The target is a bacterial DNA-binding helix-turn-helix protein: MSSFGDKVKKLRKEKGWSQDEFASKIGVHGRHIGKYENGSTMPNSETVIKMAKVFEVSTDYLLLGEGNANPTSKIRDQALLKEFEIVDQMNDKDREVIKSLIDAFIKKGRMEQVLGK

The starting binder is an antibody Fv: VH: EVQLLESGGGLVQPGGSLRLSCAASGFTFSRYRMSWVRQAPGKGLEWVSSIGGLYGNTYYADSVKGRFTISRDNSKNTLYLQMNSLRAEDTAVYYCARGALRRPGQGEAMGVWGQGTTVTVSS VL: QAVLTQPASLSASPGASASLTCTLRSGISVGDRFIYWYQQKPGSPPQYLLRYYSDSDKQQGSGVPSRFSGSKDASANAGILLISGLQSEDEADYYCMIVHSDGKVFGGGTKLTVL

The two are predicted to dock like this:
């Protein structure tokens, strides 16, 4: 299981950055990088957002897991990817109906702010 | 089929400007980091500039900073390189290259390349 | 001083092996970098071959034969591209690349001649 710290270390290594260089890019002290990478400390949300930007990955990828994704695919759920491939082959009318449905569910999820606690 | 097609090269005088285009097809253009790499006649490869897919971060070689601007239009599946204040040493074949997806294990490789467009800067 | 140094040329016989070196400048450790390799035949754009960090962290490019492999020589501070079982179509220019200073840096290239 890849941890947050393991993902951060791998991404930093791919960029060729030292811990100090990475720290400078996200505005923290270099000693914090070691703690983030070994899992002893979790960065705050602001720092995670900065990491996502400099690594050019989503915050979802950093905070959540990613399974055995196809190297050419950004969608982790393979059953969902297959369904989207089928939708892509539909006629224009049916495809637009499906896209509208997906948009509606995304907007439903954003109504969570109405429940704000 | 994945394809990259550069255009916009030509002959220009020193101090002039050119805009290169790279038309992309066969993949979801907006998801990929894109790069320009050039090769002067009889010389090696030189990385020029890159632009990210997710956040649009831009990167430039020191030799072109302040003179060149990389951009992309995802609605047209097109990558651009605006080249200003051109110099003789900018004479080269300019390649468009598709980078890695924004995922671990894909790295910084440039896995798909166009055929290039030739820029000649001469008085 | 160049960031990456490659010998300008190398010759080897068909069926033999060629070992192409990519030496990093003092101050940049080969142990801390992925080394990327590209092949370019005359009149054609480059093609990505592979990258190498360690035996547990490497990647072959799509369709690249397994006779192409990467390694490192820590004592020489160099990345190595090994081509075994040389074929005439392996005659090409070979470039190494690393990520450095938020950009990409290529070596000067090695022209491999298969005699």
């Amino acid at each position: 299981m890849s941890s947050f710290g393991d993902k951060v270390k791998k991404l930093r290594k791919e960029k060729g950055w030292s811990q100090d260089e990475f720290a400078s890019k996200i505005g923290v002290h270099g000693r914090h990088i070691g703690k983030y990478e070994n899992g002893s400390t979790m960065p705050n949300s602001e720092t995670v957002i900065k990491m996502a930007k400099v690594f050019e990955v989503s915050t979802d990828y950093l905070l959540l897991g990613e399974g055995n994704a196809n190297p050419t695919s950004k969608i982790r759920d393979q059953a969902l990817l297959k369904e989207f491939e089928i939708v892509d082959q539909m006629n224009d009318k049916d495809r637009e109906v499906i896209k509208s449905l997906i948009d509606a569910f995304i907007k439903k999820g954003r109504m969570e702010q109405v429940l704000g606690k | 089929e994945v394809q990259l097609l550069e255009s916009g090269g030509g002959l220009v005088q020193p101090g002039g400007s050119l805009r290169l285009s790279c038309a992309a097809s066969g993949f979801t253009f907006s998801r990929y980091r894109m790069s320009w790499v050039r090769q002067a006649p009889g010389k090696g490869l030189e990385w020029v500039s890159s632009i990210g897919g997710l956040y649009g971060n831009t990167y430039y070689a020191d030799s072109v900073k302040g003179r060149f601007t990389i951009s992309r239009d995802n609605s047209k599946n097109t990558l651009y390189l605006q080249m200003n204040s051109l110099r003789a040493e900018d004479t080269a074949v300019y390649y468009c290259a598709r980078g890695a997806l924004r995922r671990p294990g894909q790295g910084e490789a440039m896995g798909v390349w166009g055929q290039g467009t030739t820029v000649t800067v001469s008085s | 001083q160049a960031v990456l140094t490659q010998p300008a040329s190398l010759s080897a016989s068909p069926g033999a092996s060629a070992s192409l070196t990519c030496t990093l400048r003092s101050g940049i450790s080969v142990g801390d970098r992925f080394i990327y390799w590209y092949q370019q035949k005359p009149g054609s754009p480059p093609q990505y071959l592979l990258r190498y960090y360690s035996d547990s962290d490497k990647q072959q490019g799509s369709g690249v034969p397994s006779r192409f492999s990467g390694s490192k020589d820590a004592s020489a501070n160099a990345g190595i591209l090994l081509i075994s079982g040389l074929q005439s179509e392996d005659e090409a220019d070979y470039y190494c690349m690393i990520v450095h200073s938020d950009g990409k840096v290529f070596g000067g290239g090695t022209k491999l001649t298969v005699l």

At the site, the light chain covers target Lys13 through Trp17 and reaches target Lys25. The heavy chain's CDR-H2 loop lies against target Ala52 through Val57, while CDR-H3 meets target Lys15 and Tyr61. Numbering runs sequentially along each chain, rather than following an antibody scheme.

The structures and binding effects here may look convincing, but all are computed, not measured.

## Variant 1: CDR-H2 and CDR-L1

Problem: What do heavy-chain L54R+N57H and light-chain D32M do to the starting design?

Solution: The variant comes out behind in the prediction. Heavy-chain His57 still bonds to target Glu56 but lacks asparagine's hydrogen bond to the target Lys53 backbone. The antibody shifts, costing heavy-chain Tyr55 some packing and heavy-chain Glu108 its salt bridge. These losses probably outweigh the methionine's new contact with target Ser18.

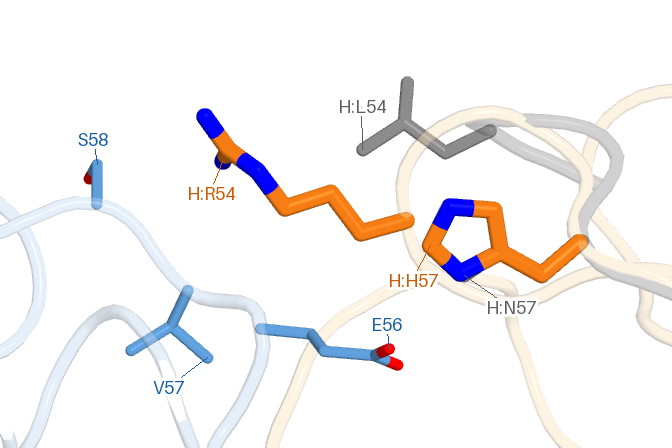
Heavy-chain L54R+N57H beside target Glu56, Val57 and Ser58, with old side chains gray, new ones orange and target residues blue. Throughout, dashed lines are the polar contacts of just the one model drawn; some don't hold up in repeat predictions, and the text doesn't count them.

## Variant 2: Across the interface

Problem: How does heavy-chain P104T fare with light-chain D57Q+D102Y?

Solution: It falls far behind in the prediction, and no reliable placement emerges. The light-chain aspartates had formed salt bridges with target Lys13 and Lys25, and the heavy-chain proline rested on target Tyr61. Removing acids opposite lysines is a plausible cause, though no replacement is tested alone.

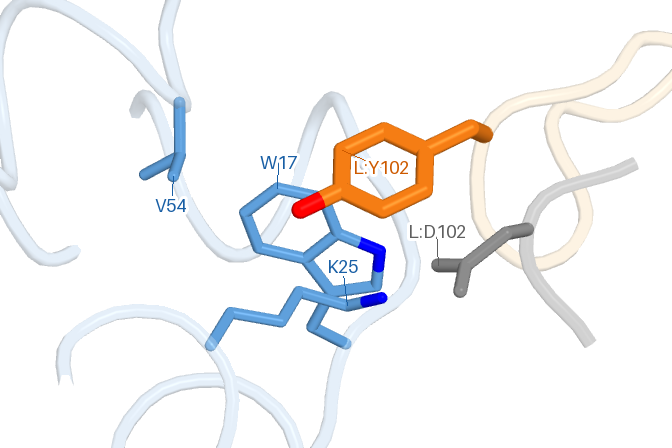
Light-chain D102Y with target Trp17, Lys25 and Val54.

## Variant 3: A ring in CDR-H3

Problem: What follows from heavy-chain L101Y alone?

Solution: The prediction is about level, so leucine stays. It has no consistent partner, whereas tyrosine hydrogen-bonds to target Asp88 and lies against target Gln89. Extra contacts need not mean stronger predicted binding.

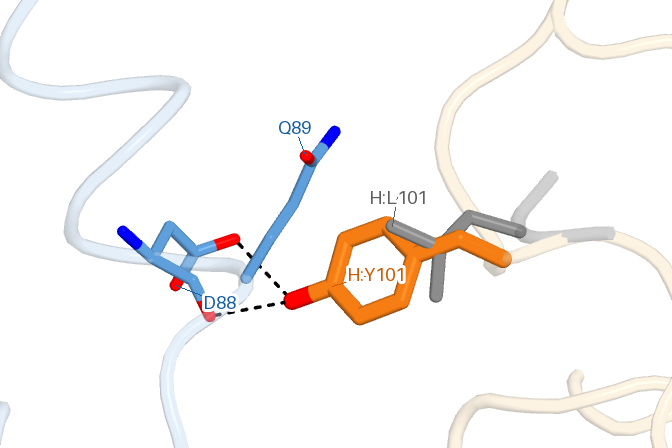
Heavy-chain L101Y with target Asp88 and Gln89.

## Variant 4: Serines in CDR-H1 and CDR-H2

Problem: Where does heavy-chain R31S+G52S+L54S land?

Solution: It lands behind in the prediction. Heavy-chain Ser31 gains a hydrogen bond to target Asn70 and heavy-chain Ser52 meets target Glu56, but leucine's packing against target Val57 disappears and the antibody moves. The cost cannot be assigned to one serine.

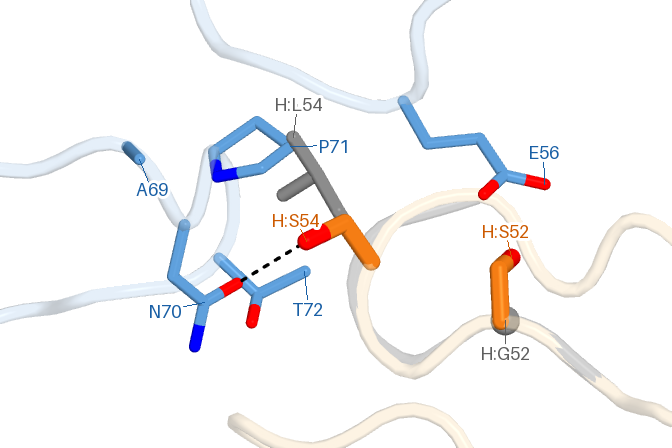
Heavy-chain G52S+L54S with target Glu56, Asn70 and Pro71.

## Variant 5: A charge in CDR-H3

Problem: What does heavy-chain G107R change?

Solution: The prediction hardly moves, and the starting design stands. Arginine, like glycine, only grazes target Glu14, forming no salt bridge despite the opposite charges. Light-chain bonds to target Lys13 and Gly16 lapse without an evident penalty.

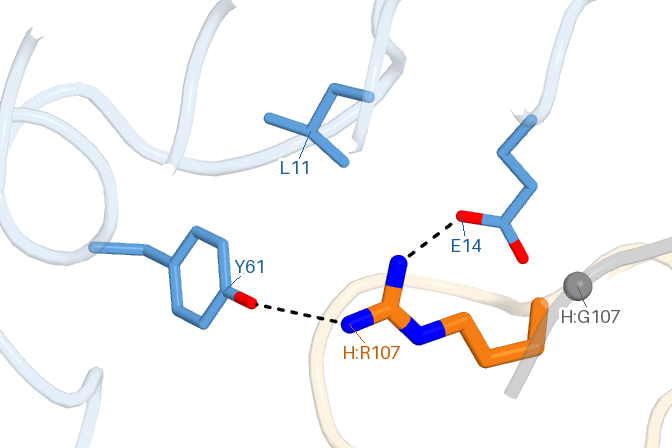
Heavy-chain G107R with target Leu11, Glu14 and Tyr61.

## Variant 6: Heavy-chain charges

Problem: How does heavy-chain N57D+R102W+R103E, spanning CDR-H2 and CDR-H3, compare?

Solution: It comes out far behind, with no dependable predicted complex. Neither arginine had a steady partner, but the asparagine bonded to target Glu56 and the target Lys53 backbone. Aspartate lacks its amide donor and could repel that glutamate, although the CDR-H3 replacements may also contribute.

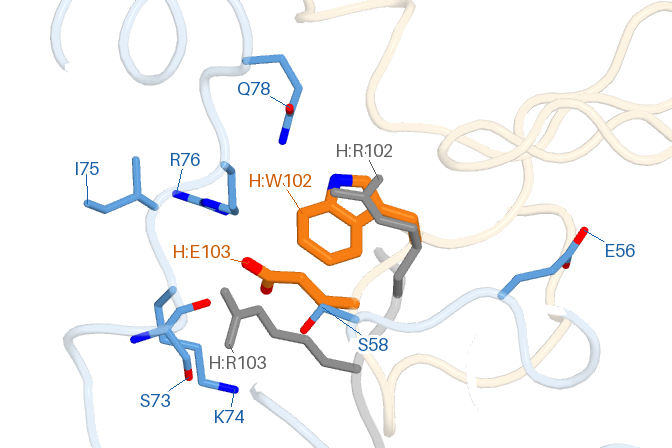
Heavy-chain R102W+R103E with target Glu56, Ser58, Lys74 and Arg76.

## Variant 7: Proline in CDR-H3

Problem: What happens with heavy-chain R103P alone?

Solution: It comes out ahead in the prediction and becomes the best design so far. Neither residue holds a steady target contact, so the effect appears indirect, perhaps through proline restricting the loop's shape. As the antibody resettles, light-chain Asp57 gains a salt bridge with target Lys10, while light-chain Arg33 loses its bond to target Gly16.

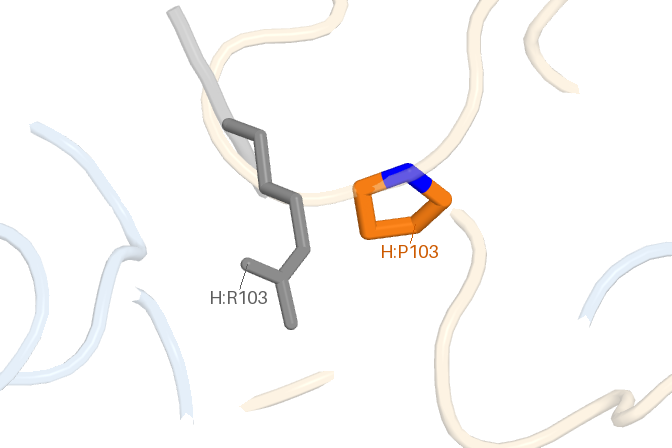
Heavy-chain R103P, with no target residue near enough to draw.

## Variant 8: CDR-H3 and CDR-L1

Problem: What do heavy-chain P104V+E108Y and light-chain F34Y do to the proline design?

Solution: They move it ahead in the prediction, and all are kept. Heavy-chain Tyr108 trades a salt bridge with target Lys15 for a hydrogen bond, plus packing against target Glu14 and Lys15. Tyrosine suits such residues: its ring can cover their carbon stems while its hydroxyl meets a charged tip.

Heavy-chain position 104 moves from target Tyr61 to Lys10 and Leu11, and heavy-chain Pro103 now touches target Leu11 and Val57. Light-chain Tyr34 retains phenylalanine's contacts with target Lys13 and Glu14. Credit belongs to the combination.

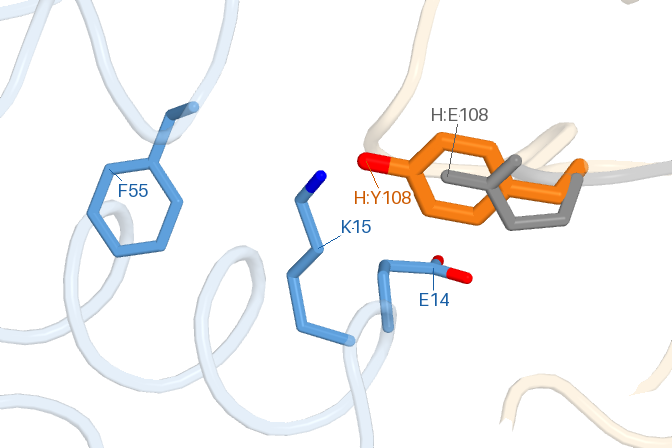
Heavy-chain E108Y with target Glu14, Lys15 and Phe55.

## Variant 9: An amide and two rings

Problem: How do heavy-chain A100N+P103Y in CDR-H3 and light-chain R33Y in CDR-L1 fare?

Solution: The prediction puts them behind. Heavy-chain Tyr103 leaves proline's partners for target Ala69, Leu81 and Glu85, while the asparagine finds none. Light-chain Tyr33 lacks the bond to the target Gly16 backbone that arginine had regained, and a salt bridge to target Lys13 also goes. A reshaped CDR-H3 may be responsible.

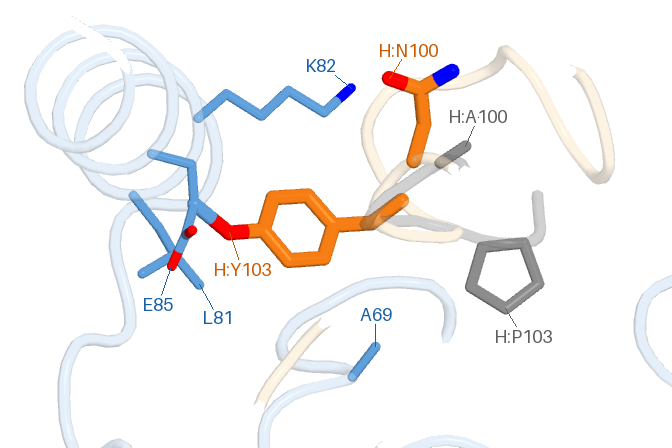
Heavy-chain A100N+P103Y with target Ala69, Leu81 and Glu85.

## Variant 10: CDR-H2, CDR-H3 and CDR-L3

Problem: What comes of heavy-chain L54D+R102K with light-chain V99I?

Solution: This variant drops far behind in the prediction. Aspartate abandons leucine's contacts with target Val57 and Ser58, and neighbouring heavy-chain Tyr55 loses its hold on target Glu56 and Val57. The lysine has no regular partner, and isoleucine meets target Lys15 as valine did, so disruption of CDR-H2 seems the likelier cause.

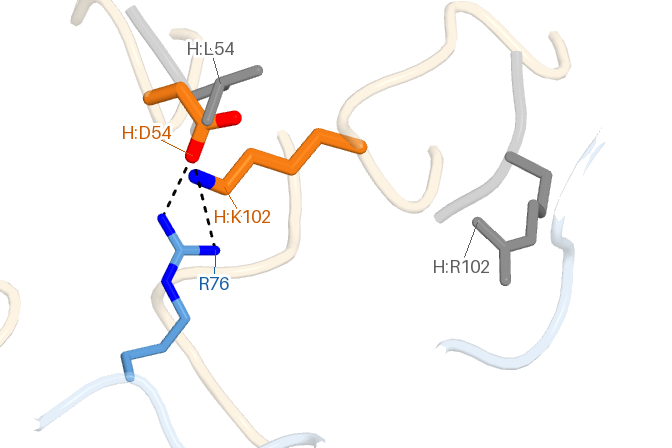
Heavy-chain L54D+R102K with target Arg76.

## Variant 11: CDR-H3, CDR-L1 and CDR-L3

Problem: Where does heavy-chain R102E with light-chain R33Y+G103A land?

Solution: It comes out ahead in the prediction, and all the replacements carry forward. Arginine had only brushed target Asp88; glutamate sits against target Glu56, despite their like charges. Light-chain Tyr33 merely skims target Gly16, and the alanine has no steady contact.

These local changes do not explain the gain, but repositioning might. Heavy-chain Tyr59 now bonds to target Lys15, light-chain Val99 reaches target Glu14, and light-chain Asp32 takes over target Lys13 from light-chain Asp57.

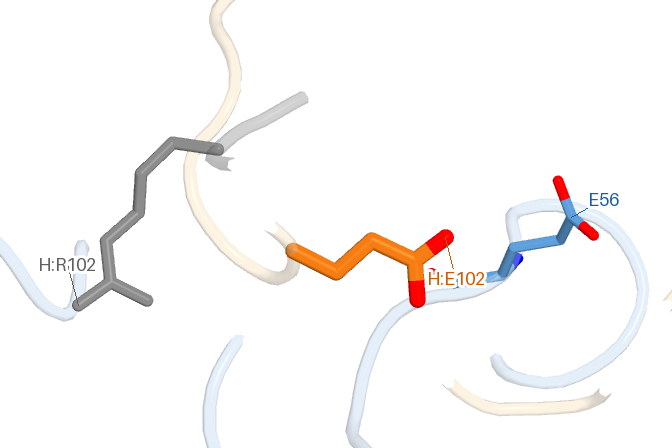
Heavy-chain R102E with target Glu56.

## Variant 12: CDR-L1 and CDR-L3

Problem: What does light-chain Y33L+S101Q+D102W do?

Solution: In the prediction it falls far behind the best design so far. Light-chain Ser101 and Asp102 had bonded backbone to backbone with the target around Lys15. The serine also bonded to target Glu21, and the aspartate to target Trp17, Lys15 and Lys25. Their bulkier successors make only glancing contact, suggesting that this polar network matters. Light-chain position 33 remains marginal.

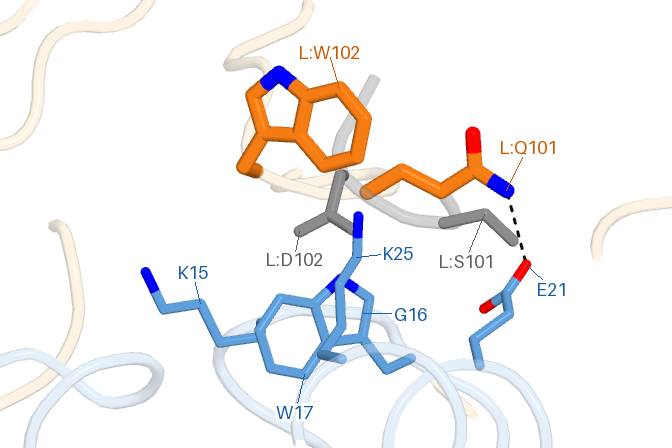
Light-chain S101Q+D102W with target Lys15, Trp17, Glu21 and Lys25.

## Variant 13: CDR-H3 and CDR-L2

Problem: How does heavy-chain P103K+G105L with light-chain Y53V compare?

Solution: It ends up behind in the prediction. Lysine loosens proline's packing against target Tyr61, leucine adds only faint contacts, and valine loses the light-chain tyrosine's contact with target Lys13. Removing either ring could account for the decline.

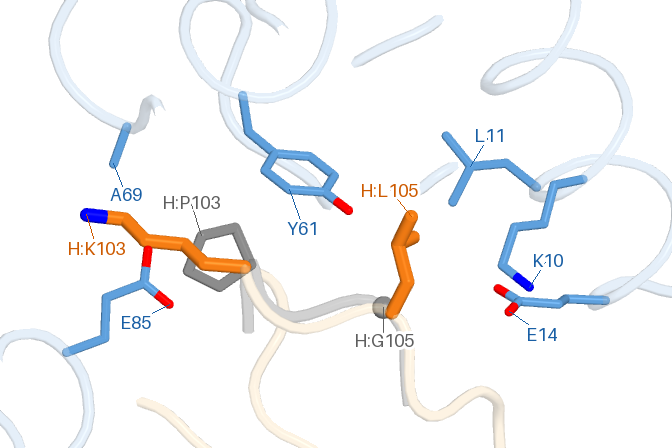
Heavy-chain P103K+G105L with target Lys10, Glu14 and Tyr61.

## Variant 14: An amide in CDR-L1

Problem: What follows from light-chain Y34Q alone?

Solution: The variant comes out behind in the prediction. Tyrosine lay across target Lys13 and Glu14, whereas glutamine scarcely reaches the latter. The light-chain Arg51 salt bridge to target Glu14 and the heavy-chain Tyr108 bond to target Lys15 also vanish. The ring probably helps seat the surrounding interface.

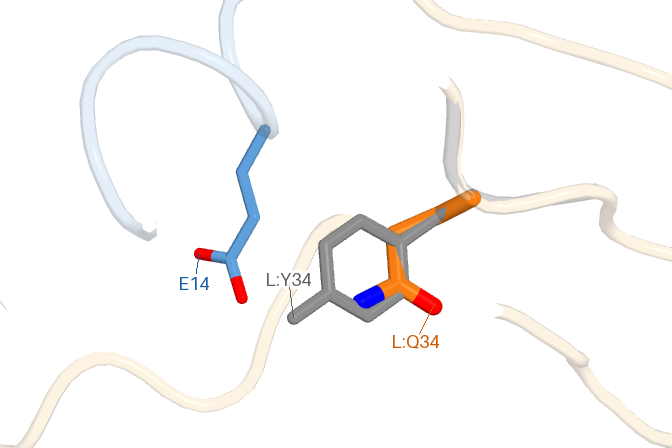
Light-chain Y34Q with target Glu14.

## Variant 15: CDR-H3 and CDR-L3

Problem: What happens with heavy-chain E102Y+V104N and light-chain S101Y?

Solution: Together they come out behind in the prediction. Heavy-chain Tyr102 removes the like-charge pairing with target Glu56 and bonds to target Ser58. However, asparagine loses valine's packing against target Asn68, and light-chain Tyr101 keeps the backbone bonds but drops serine's bond to target Glu21. Those losses may outweigh the relief.

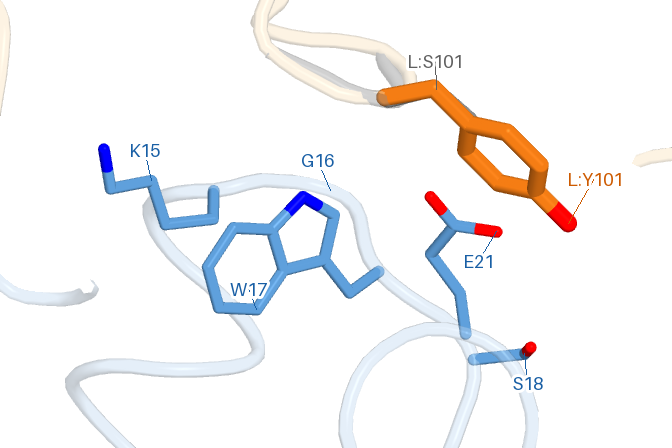
Light-chain S101Y with target Lys15, Gly16 and Glu21.

## Variant 16: Histidine in CDR-H2

Problem: How does heavy-chain L54H fare alone?

Solution: The prediction is roughly a tie, and leucine stays. Histidine gives up the packing against target Val57 and Ser58, while heavy-chain Arg33 and Pro103 gain possibly compensating bonds to the target backbone. Lost leucine packing alone is therefore unlikely to explain the earlier setbacks involving this position.

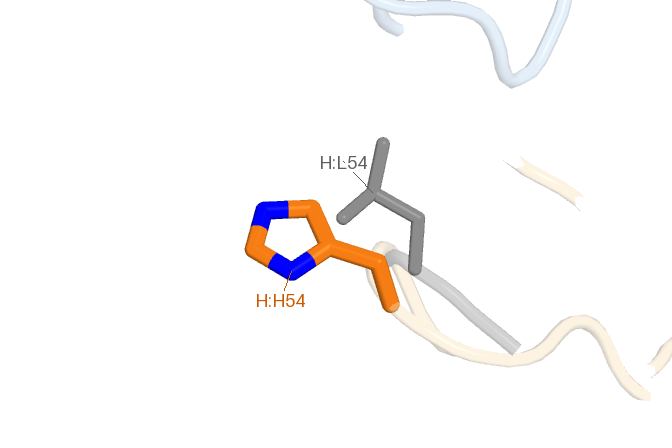
Heavy-chain L54H, with no target residue near enough to draw.

## What this target wants

Variant 11 is the best overall, far ahead of the start in the prediction and with a confidently modelled interface. It carries heavy-chain R102E+R103P+P104V+E108Y and light-chain R33Y+F34Y+G103A.

Its sequence is: VH: EVQLLESGGGLVQPGGSLRLSCAASGFTFSRYRMSWVRQAPGKGLEWVSSIGGLYGNTYYADSVKGRFTISRDNSKNTLYLQMNSLRAEDTAVYYCARGALEPVGQGYAMGVWGQGTTVTVSS VL: QAVLTQPASLSASPGASASLTCTLRSGISVGDYYIYWYQQKPGSPPQYLLRYYSDSDKQQGSGVPSRFSGSKDASANAGILLISGLQSEDEADYYCMIVHSDAKVFGGGTKLTVL

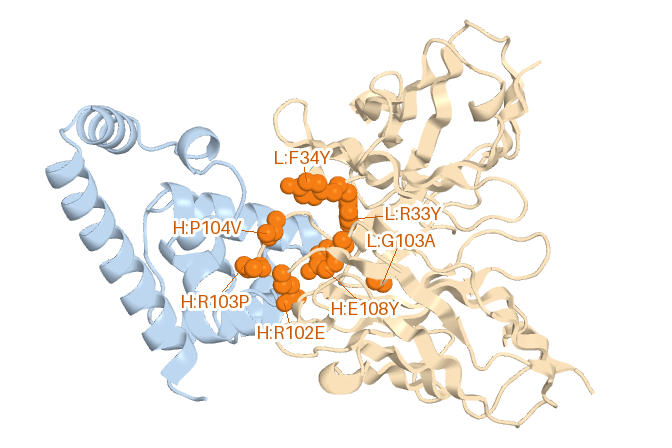
The whole final complex, with the target pale blue, the binder pale orange and side chains that differ from the start as orange spheres.

The predictions favor aromatic rings against target Lys13, Glu14 and Lys15, supplied by light-chain Tyr34 and Tyr53 and heavy-chain Tyr108. Of these, only light-chain Tyr34 is tested alone. Complementary charges surround them, with light-chain Asp32, Asp57 and Arg51 facing target Lys13, Lys10 and Glu14, respectively.

They also favor compact polar residues where the target's backbone is exposed: light-chain Ser101 and Asp102 near target Lys15, and heavy-chain Asn57 at target Lys53, with heavy-chain Tyr55 and Tyr59 covering target Glu56. In CDR-H3, heavy-chain Pro103 is the one replacement predicted to help by itself.

The predictions discourage replacing the light-chain Tyr34 ring with glutamine. On the less direct evidence of combined replacements, they also argue against bulky residues at light-chain positions 101 and 102, and against aspartate at heavy-chain positions 54 and 57.